# Shaping a nanobody against a bacterial nucleoside phosphorylase

The target is a bacterial pyrimidine/purine nucleoside phosphorylase, an enzyme that splits nucleosides into a base and a sugar phosphate. The site is a patch of beta strands and an adjoining loop, where aromatic and charged side chains sit close together.

Target sequence: MSKKINNATIVQNANVYFDGKVNSRTVETADGEIVTLGFMQPGSYEFNTSSTELMTVLNGSMVIKRENDDDWKEFTAGTSFTVAKDSSFQVKVDTFADYSCSYS

Starting nanobody: QVQLVESGGGLVQAGGSLRLSCVVSGSSIELRLLGWYRQAPGKQRELVAAIDGDGDTKYVDSVKGRFTISKDNAKKTVYLQMNSLKPEDTADYFCNLQVPPPPRSDVWGQGTQVTVSS

Here is the predicted structure of the unmutated complex.
């Protein structure tokens, strides 16, 4: 089931990465939590973290590798993974990935 | 700390060739967006060429067929092969590495000067 975020403040301009292949929007929830809602086209990417991130795949899939992972791991719609602060992770997307990211 | 150091610039006659190198330290480059930009005196910095994690490249129209971007992931080095150089290619050339998301989005080198004499 699709989750709703009610009464949120939305930063109007998208965050755009990798020449437009990845975009996200920053959303502040009614509770003051920061979430980014993003979309990745097919491709290969690397992201840095400055906070602990909880990544949730909403549609599609992604295959990721964090600094401490031994191998690539696939995450499909309805699944989540955590990335440690001050780290990085690599992402490969075959079709598309629709995701949310929360920060702590 | 991520750092980029360009080299290979210099003075060259029109029609000549140069190969620029950019060595990256403090980050892998394999799955990052890398680019070469240039800035001539009195002009804004413009994209020249880019290469992404899938090996896809793009070029500004004025250099297509003359310039080639490539990389060596093991050496953490990105290259710009510049052939058939023209006086209008005279500029400072800068390497760029994209490190999303903010607060750090892009890391720049200090540049290398290319001067093409007629």
């Amino acid at each position: 089931m699709s989750k709703k975020i009610n009464n949120a403040t939305i930063v109007q301009n998208a965050n755009v990465y990798f020449d437009g292949k990845v975009n996200s929007r920053t959303v502040e929830t009614a509770d003051g939590e920061i979430v980014t809602l993003g979309f990745m086209q097919p491709g290969s990417y690397e992201f840095n973290t400055s906070s602990t991130e909880l990544m949730t795949v909403l549609n599609g899939s992604m295959v990721i590798k964090r600094e401490n992972d031994d191998d690539w791991k696939e995450f499909t719609a309805g699944t989540s993974f955590t990335v440690a602060k001050d780290s990085s992770f690599q992402v490969k997307v075959d079709t598309f990935a629709d995701y949310s990211c929360s920060y702590s | 700390q991520v750092q980029l150091v360009e080299s290979g610039g210099g003075l060259v006659q029109a029609g000549g060739s140069l190969r620029l190198s950019c060595v990256v330290s403090g980050s892998s480059i394999e799955l990052r967006l890398l680019g070469w930009y240039r800035q001539a005196p009195g002009k804004q910095r413009e994209l020249v060429a880019a290469i992404d994690g899938d090996g896809d490249t793009k070029y500004v129209d004025s250099v297509k067929g003359r310039f080639t971007i490539s990389k060596d992931n093991a050496k953490k080095t990105v290259y710009l092969q510049m052939n058939s150089l023209k006086p209008e290619d005279t500029a400072d050339y800068f390497c760029n590495l994209q490190v999303p998301p903010p607060p750090r989005s892009d890391v720049w080198g200090q540049g290398t000067q290319v001067t093409v004499s007629s």

The nanobody uses all three of its binding loops. CDR1 lies along the target strand around E46, CDR2 faces the target's D19 and K21, and CDR3 rests against the target's Y17, F18 and F47. Residues are numbered sequentially along each chain, with no antibody numbering scheme.

Every structure here, and every verdict on whether a mutation helps, harms or preserves binding, is computed rather than measured. Each round mutates the incumbent, the best design so far, and is compared with it.

## Round 1: K to L at position 58

The binder's K58, in CDR2, lies against the target's D19 and forms a salt bridge with it. With leucine in its place, the modelled interaction gets much weaker. No reliable pose emerges, so the new contacts are unknown, but losing the positive charge opposite D19 is a plausible cause.

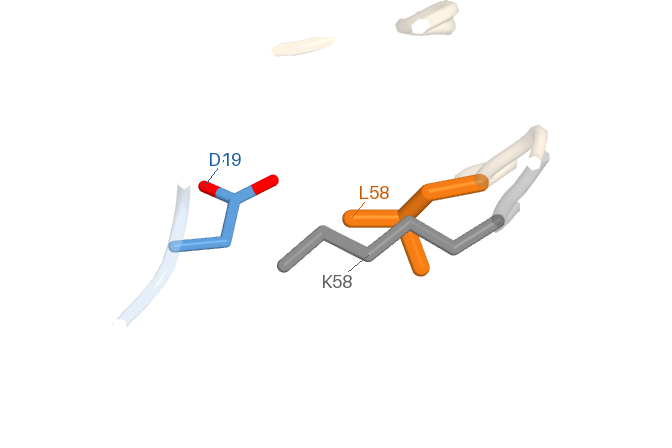
K to L at position 58, with the old side chain in gray, the new one in orange and the target's D19 in blue. Dashes in these pictures mark polar contacts in a single prediction; the text counts only contacts that most of the models share.

## Round 2: G to Q at position 53

G53 in CDR2 only grazes the target's S44. Glutamine here makes the predicted interaction far weaker, and the binder can no longer be placed with confidence. There may be no room for a side chain, or the loop may need a backbone shape that glycine adopts most easily.

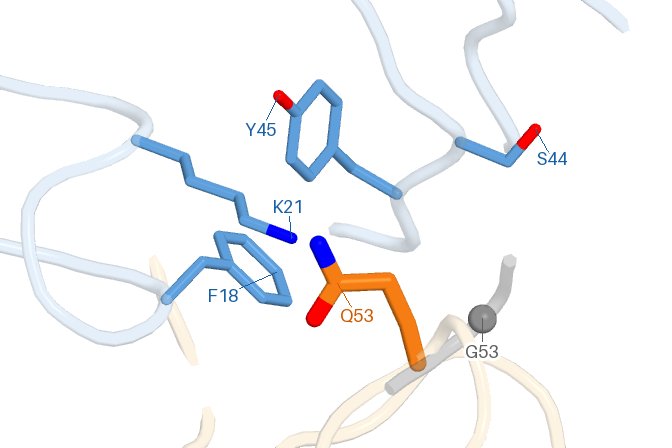
G to Q at position 53, with the target's F18, K21, S44 and Y45.

## Round 3: D to E at position 56

D56 in CDR2 forms a salt bridge with the target's K21. Lengthening it to glutamate leaves the modelled interaction about the same, and the incumbent stays. E56 makes the same bridge, which suggests that either acid can reach the flexible lysine.

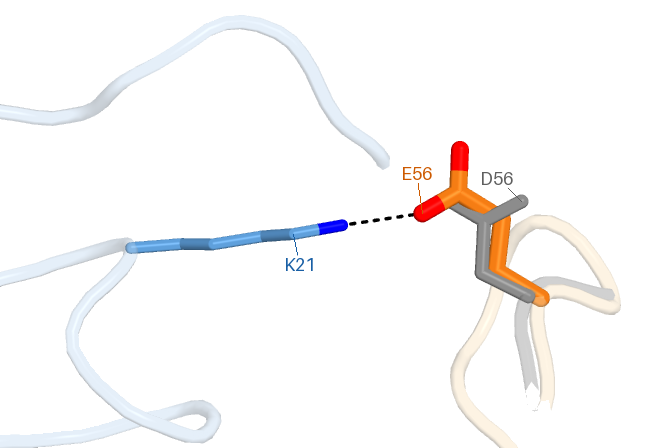
D to E at position 56, beside the target's K21.

## Round 4: D to Q at position 52

D52 in CDR2 also pairs with the target's K21, and glutamine removes its charge. Predicted binding holds steady, so the mutation is not kept.

Q52 rests against K21 and hydrogen bonds to the backbone of the target's F18. Meanwhile, the binder's D54 gives up its contact with target G43 and its hydrogen bonds to target S44, and bridges to K21 instead. One acid may be covering for another.

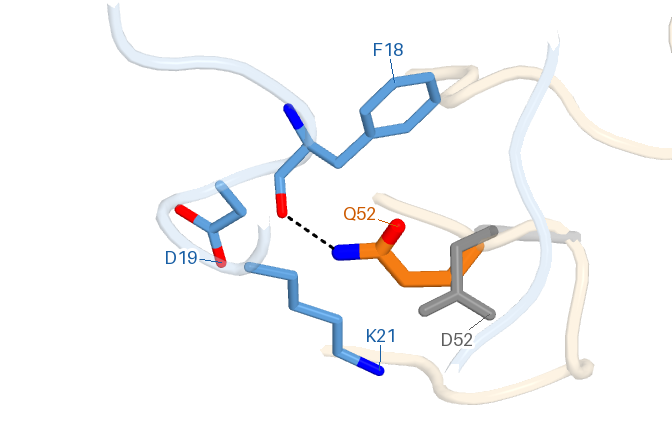
D to Q at position 52, with the target's F18, D19 and K21.

## Round 5: A to H at position 50

A50 in CDR2 has no consistent contact with the target. With histidine, the modelled interaction gets stronger, and this design becomes the incumbent. H50 reaches the target's D19, while the binder's K58 stops pressing against that residue but keeps its salt bridge. A larger, polar side chain probably fills unused space beside the acid.

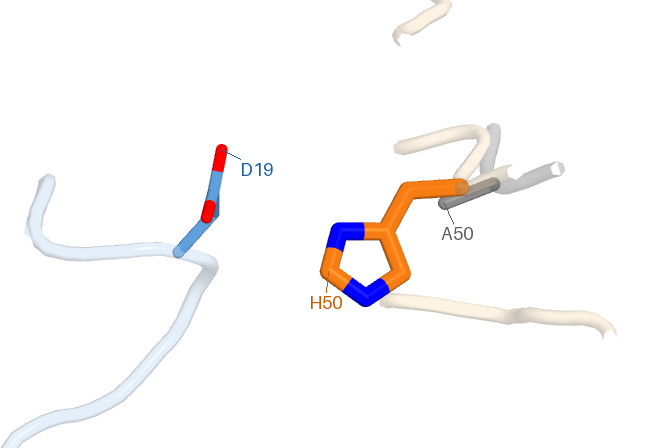
A to H at position 50, beside the target's D19.

## Round 6: P to L at position 101

P101 in CDR3 sits against the target's Y17. Leucine strengthens the predicted interaction and is carried forward.

L101 touches the target's N48 and T49, and its backbone hydrogen bonds to Y17. Elsewhere, binder P102 reaches target Y103, binder L31 settles against target E46, and binder H50 gains a hydrogen bond to target D19. Replacing proline frees a backbone NH and relaxes the loop, which may improve the fit.

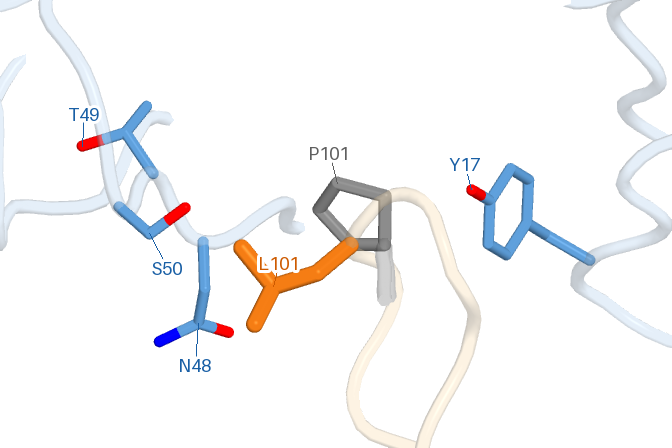
P to L at position 101, with the target's Y17, N48, T49 and S50.

## Round 7: L to F at position 31 and P to I at position 102

L31 in CDR1 touches the target's Y45, E46 and Q90 and shares a backbone hydrogen bond with E46. P102 in CDR3 touches the target's Y103. Together, the mutations make the modelled interaction stronger, and both join the incumbent.

F31 keeps leucine's contacts and adds the target's S44, W72 and K92, while I102 spans the target's T36 and Y103. Both cover more surface, so either or both could account for the gain.

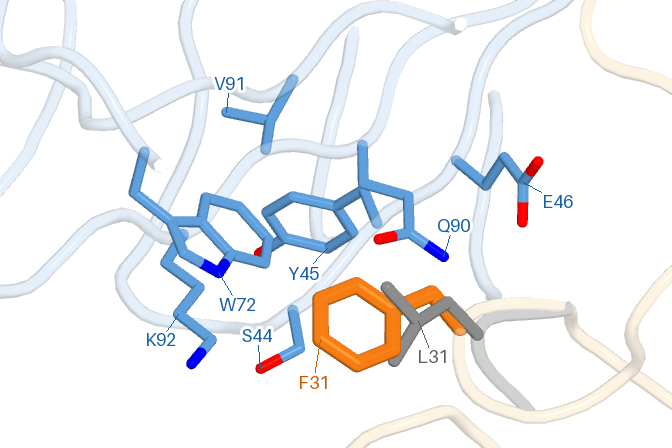
L to F at position 31, with the target's S44, Y45, E46, W72, Q90 and K92.

## Round 8: Q to G at position 98 and I to S at position 102

In CDR3, Q98 lies against the target's Y17 and hydrogen bonds to the backbone of F18, while I102 contacts the target's T36 and Y103. Shrinking both leaves the computed interaction much weaker.

Neither new residue holds a lasting contact. The binder shifts, and its R104 loses a hydrogen bond to the backbone of target V16. The loop seems to have lost its footing, though the two mutations' effects cannot be separated.

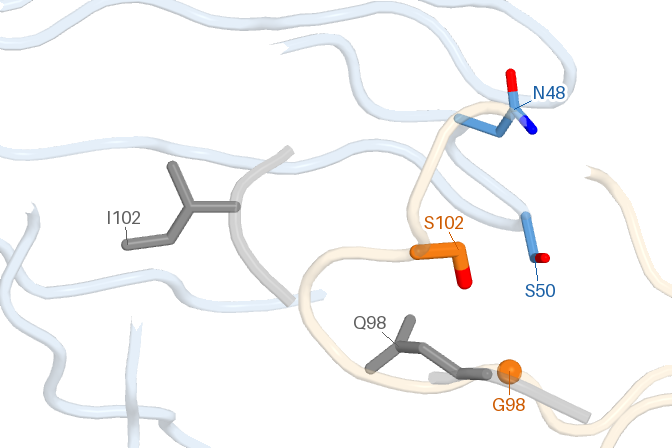
Q to G at position 98 and I to S at position 102, with the old binder overlaid on the new pose and the target's N48 and S50.

## Round 9: R to W at position 32 and L to V at position 33

In CDR1, R32 forms a salt bridge with the target's E46 and a hydrogen bond with N48, and L33 leans on the target's F18. The modelled interaction weakens sharply, with no dependable pose to inspect. Tryptophan cannot replace the charge pair and valine may fall short of F18, so either could be responsible.

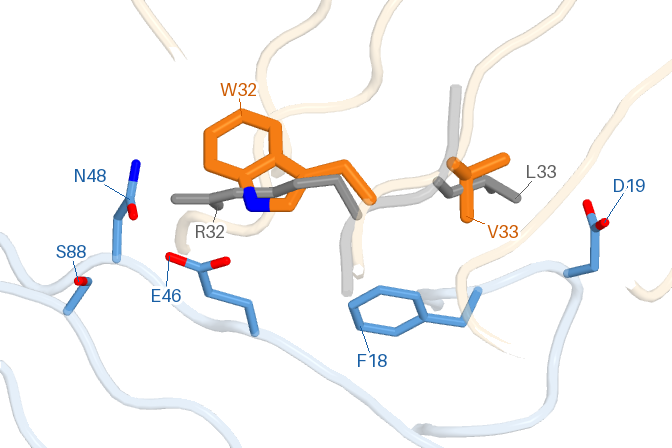
R to W at position 32 and L to V at position 33, with the target's F18, D19, E46, N48 and S88.

## Round 10: D to Y at position 52

The binder's D52, still paired with the target's K21, becomes a bulky aromatic. Predicted binding is far weaker.

Y52 touches the target's D19 and K21 and hydrogen bonds to D19. The binder's D54 loses the same contacts as in round 4, but gains no bridge to K21. Since glutamine is tolerated here, the ring's bulk is a likelier cause than the missing charge alone.

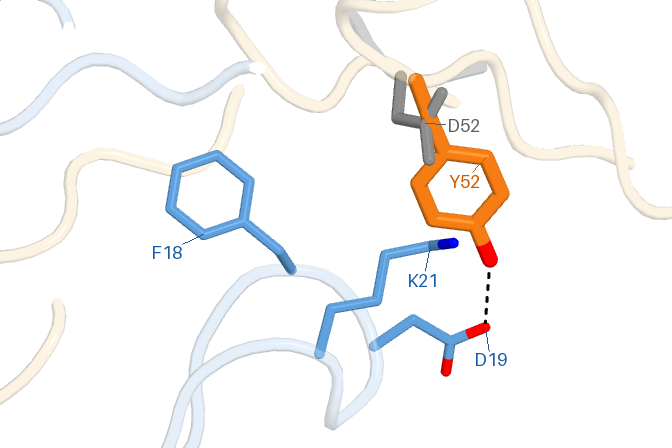
D to Y at position 52, with the target's F18, D19 and K21.

## Round 11: P to T at position 100

P100 in CDR3 nestles among the target's Y17, F18 and F47. With threonine, the modelled interaction is essentially unchanged, and proline stays. T100 keeps those contacts and adds hydrogen bonds to the target backbone at E46 and N48. These may merely repay the cost of taking polar groups out of water.

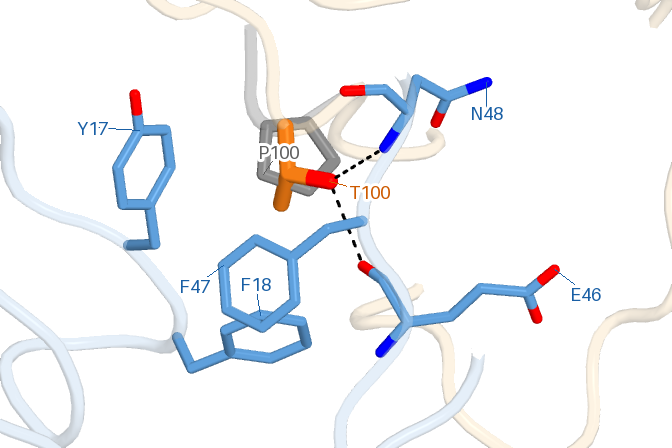
P to T at position 100, with the target's Y17, F18, E46, F47 and N48.

## Round 12: S to Q at position 28 and P to L at position 100

S28 in CDR1 hydrogen bonds to the target's E46, and P100 in CDR3 occupies the target's aromatic cluster. This pair of mutations weakens the predicted interaction.

Q28 hardly reaches E46. L100 retains the aromatic contacts and adds a backbone hydrogen bond with target N48. The cost could come from the lost serine bond, a tighter fit around leucine, or both.

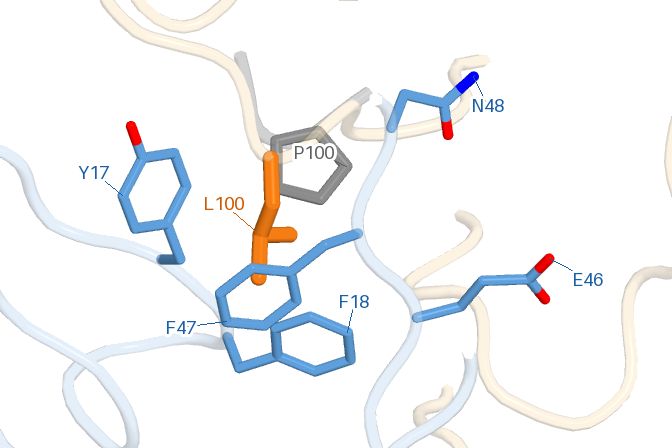
P to L at position 100, with the target's Y17, F18, E46, F47 and N48.

## Round 13: D to Q at position 52

Glutamine again replaces the binder's D52, a partner of the target's K21, now in an incumbent with four mutations. Computed binding is about level, and aspartate is retained. Q52 lies against the target's F18 and K21, this time without rearranging the binder's D54. This particular salt bridge appears dispensable, perhaps because binder D56 also pairs with K21.

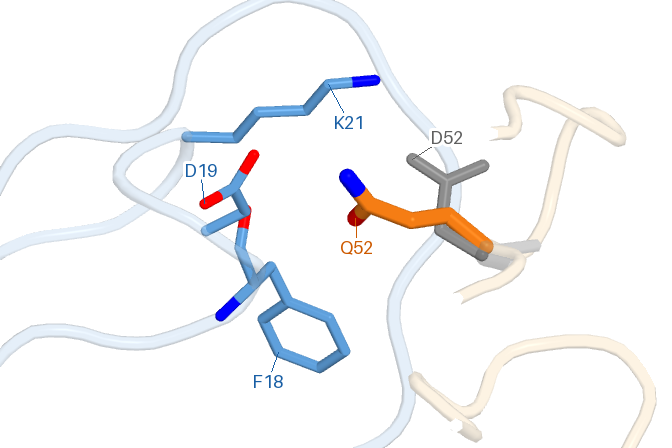
D to Q at position 52, near the target's F18, D19 and K21.

## Round 14: V to R at position 99

V99 in CDR3 touches the target's N48. Arginine makes no appreciable difference to the modelled interaction and is not adopted. R99 keeps that contact and finds no acidic partner, so its extra length and charge probably face solvent.

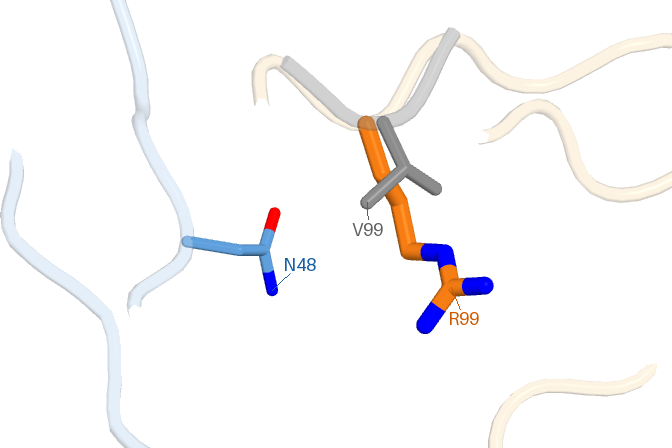
V to R at position 99, beside the target's N48.

## Round 15: F to M at position 31

The binder's F31 covers the target's S44, Y45, E46, W72, Q90 and K92. The predicted interaction is about as strong with methionine, so the incumbent stands. M31 reaches the same residues and keeps the backbone bond to E46, suggesting that this patch needs hydrophobic reach more than an aromatic ring.

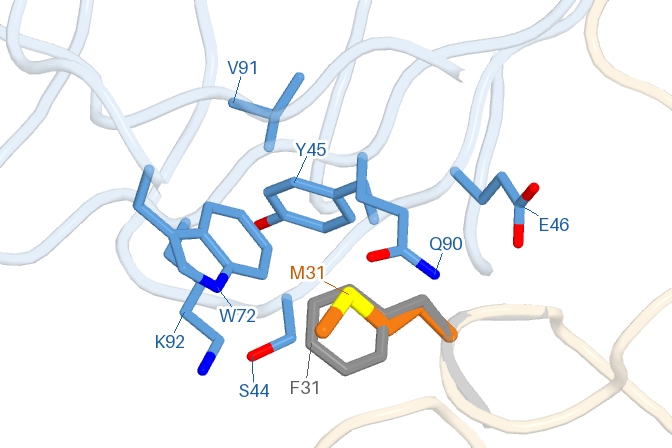
F to M at position 31, with the target's S44, Y45, E46, W72, Q90 and K92.

## Round 16: I to F at position 102

I102 in CDR3 rests on the target's T36 and Y103. When it grows to phenylalanine, the modelled interaction gets weaker.

F102 keeps both contacts and adds the target's N15, T26 and I34, while binder P100 gains a backbone hydrogen bond with target N48. The contacts do not explain the loss, a reminder that touching more residues need not mean a better fit.

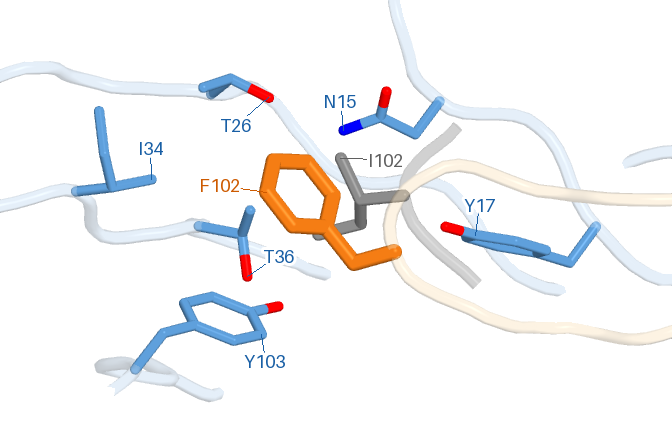
I to F at position 102, with the target's N15, Y17, T26, I34, T36 and Y103.

## Round 17: P to Y at position 100

Tyrosine replaces the binder's P100, which contacts the target's Y17, F18 and F47. The result is a much weaker predicted interaction.

Y100 lies outside that cluster, against the target's N48 and T49. Binder L101 trades those two residues for F47, binder V99 forms a backbone bond with N48, and binder D54 loses its packing against target S44. The ring is probably too large for proline's place and displaces the loop.

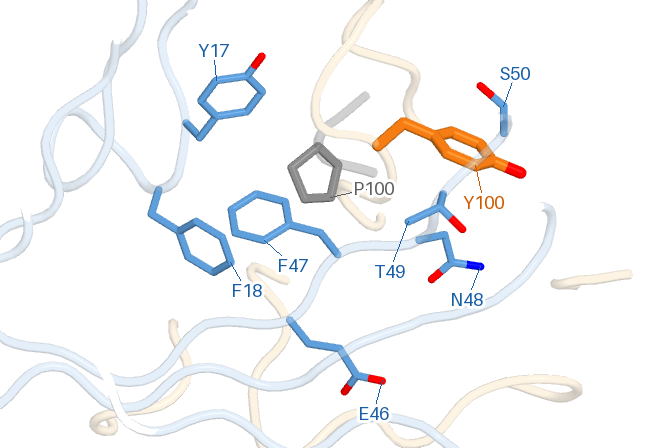
P to Y at position 100, with the target's Y17, F18, F47, N48 and T49.

## Round 18: I to S at position 102 and R to E at position 104

In CDR3, I102 contacts the target's T36 and Y103, while R104 lies against the target's Y17 and hydrogen bonds to the backbone of V16. With both mutated, the modelled interaction weakens.

S102 keeps only Y103 and E104 only Y17, although binder P100 gains a backbone bond with target N48. Reduced packing, the lost hydrogen bond and the reversed charge may each contribute.

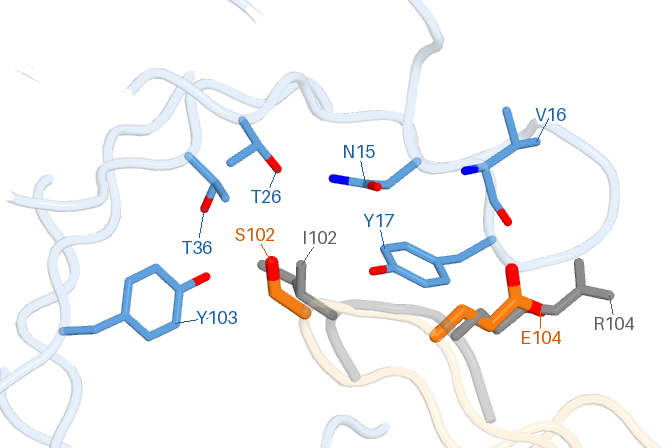
I to S at position 102 and R to E at position 104, with the target's V16, Y17, T36 and Y103.

## The resulting design

The best design is the incumbent from round 7, whose predicted interaction is far stronger than the starting nanobody's, with a confidently modelled interface. It carries L to F at position 31, A to H at position 50, P to L at position 101 and P to I at position 102.

Final sequence: QVQLVESGGGLVQAGGSLRLSCVVSGSSIEFRLLGWYRQAPGKQRELVAHIDGDGDTKYVDSVKGRFTISKDNAKKTVYLQMNSLKPEDTADYFCNLQVPLIPRSDVWGQGTQVTVSS

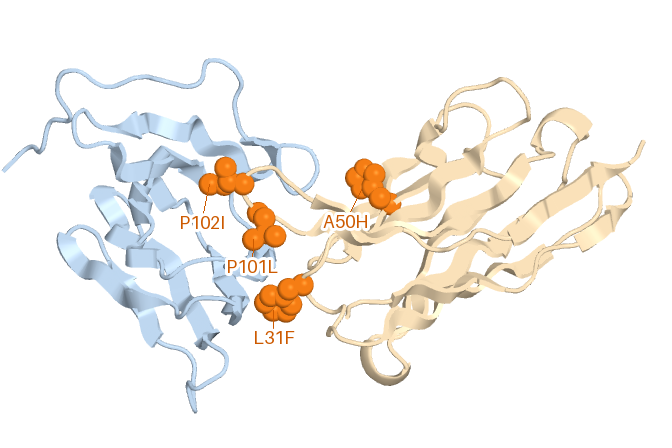
The whole final complex, with the target in pale blue, the binder in pale orange and the side chains that differ from the start as orange spheres.

## What this target wants from a binder

In CDR1, the predictions favor a large hydrophobic residue at position 31, phenylalanine or methionine, reaching from the target's Y45 toward W72. They also favor keeping the binder's S28 and R32 opposite target E46, and its L33 against target F18, although these three are only tested in paired mutations.

In CDR2, the models prefer histidine at 50 and lysine at 58 around the target's D19, and glycine at 53. Facing the target's K21, either acid serves at 56, and aspartate or glutamine at 52.

In CDR3, they favor a compact proline or threonine at 100 in the target's aromatic cluster, leucine at 101, and a medium hydrophobic residue such as isoleucine at 102. The binder's Q98 and R104 bond to the target backbone and look worth keeping, again on paired evidence, while position 99 accepts valine or arginine.

The predictions argue against aromatic rings at binder positions 52, 100 and 102, against a long side chain at 53 or leucine at 58, and against stripping CDR3 of the side chains that hold it to the target.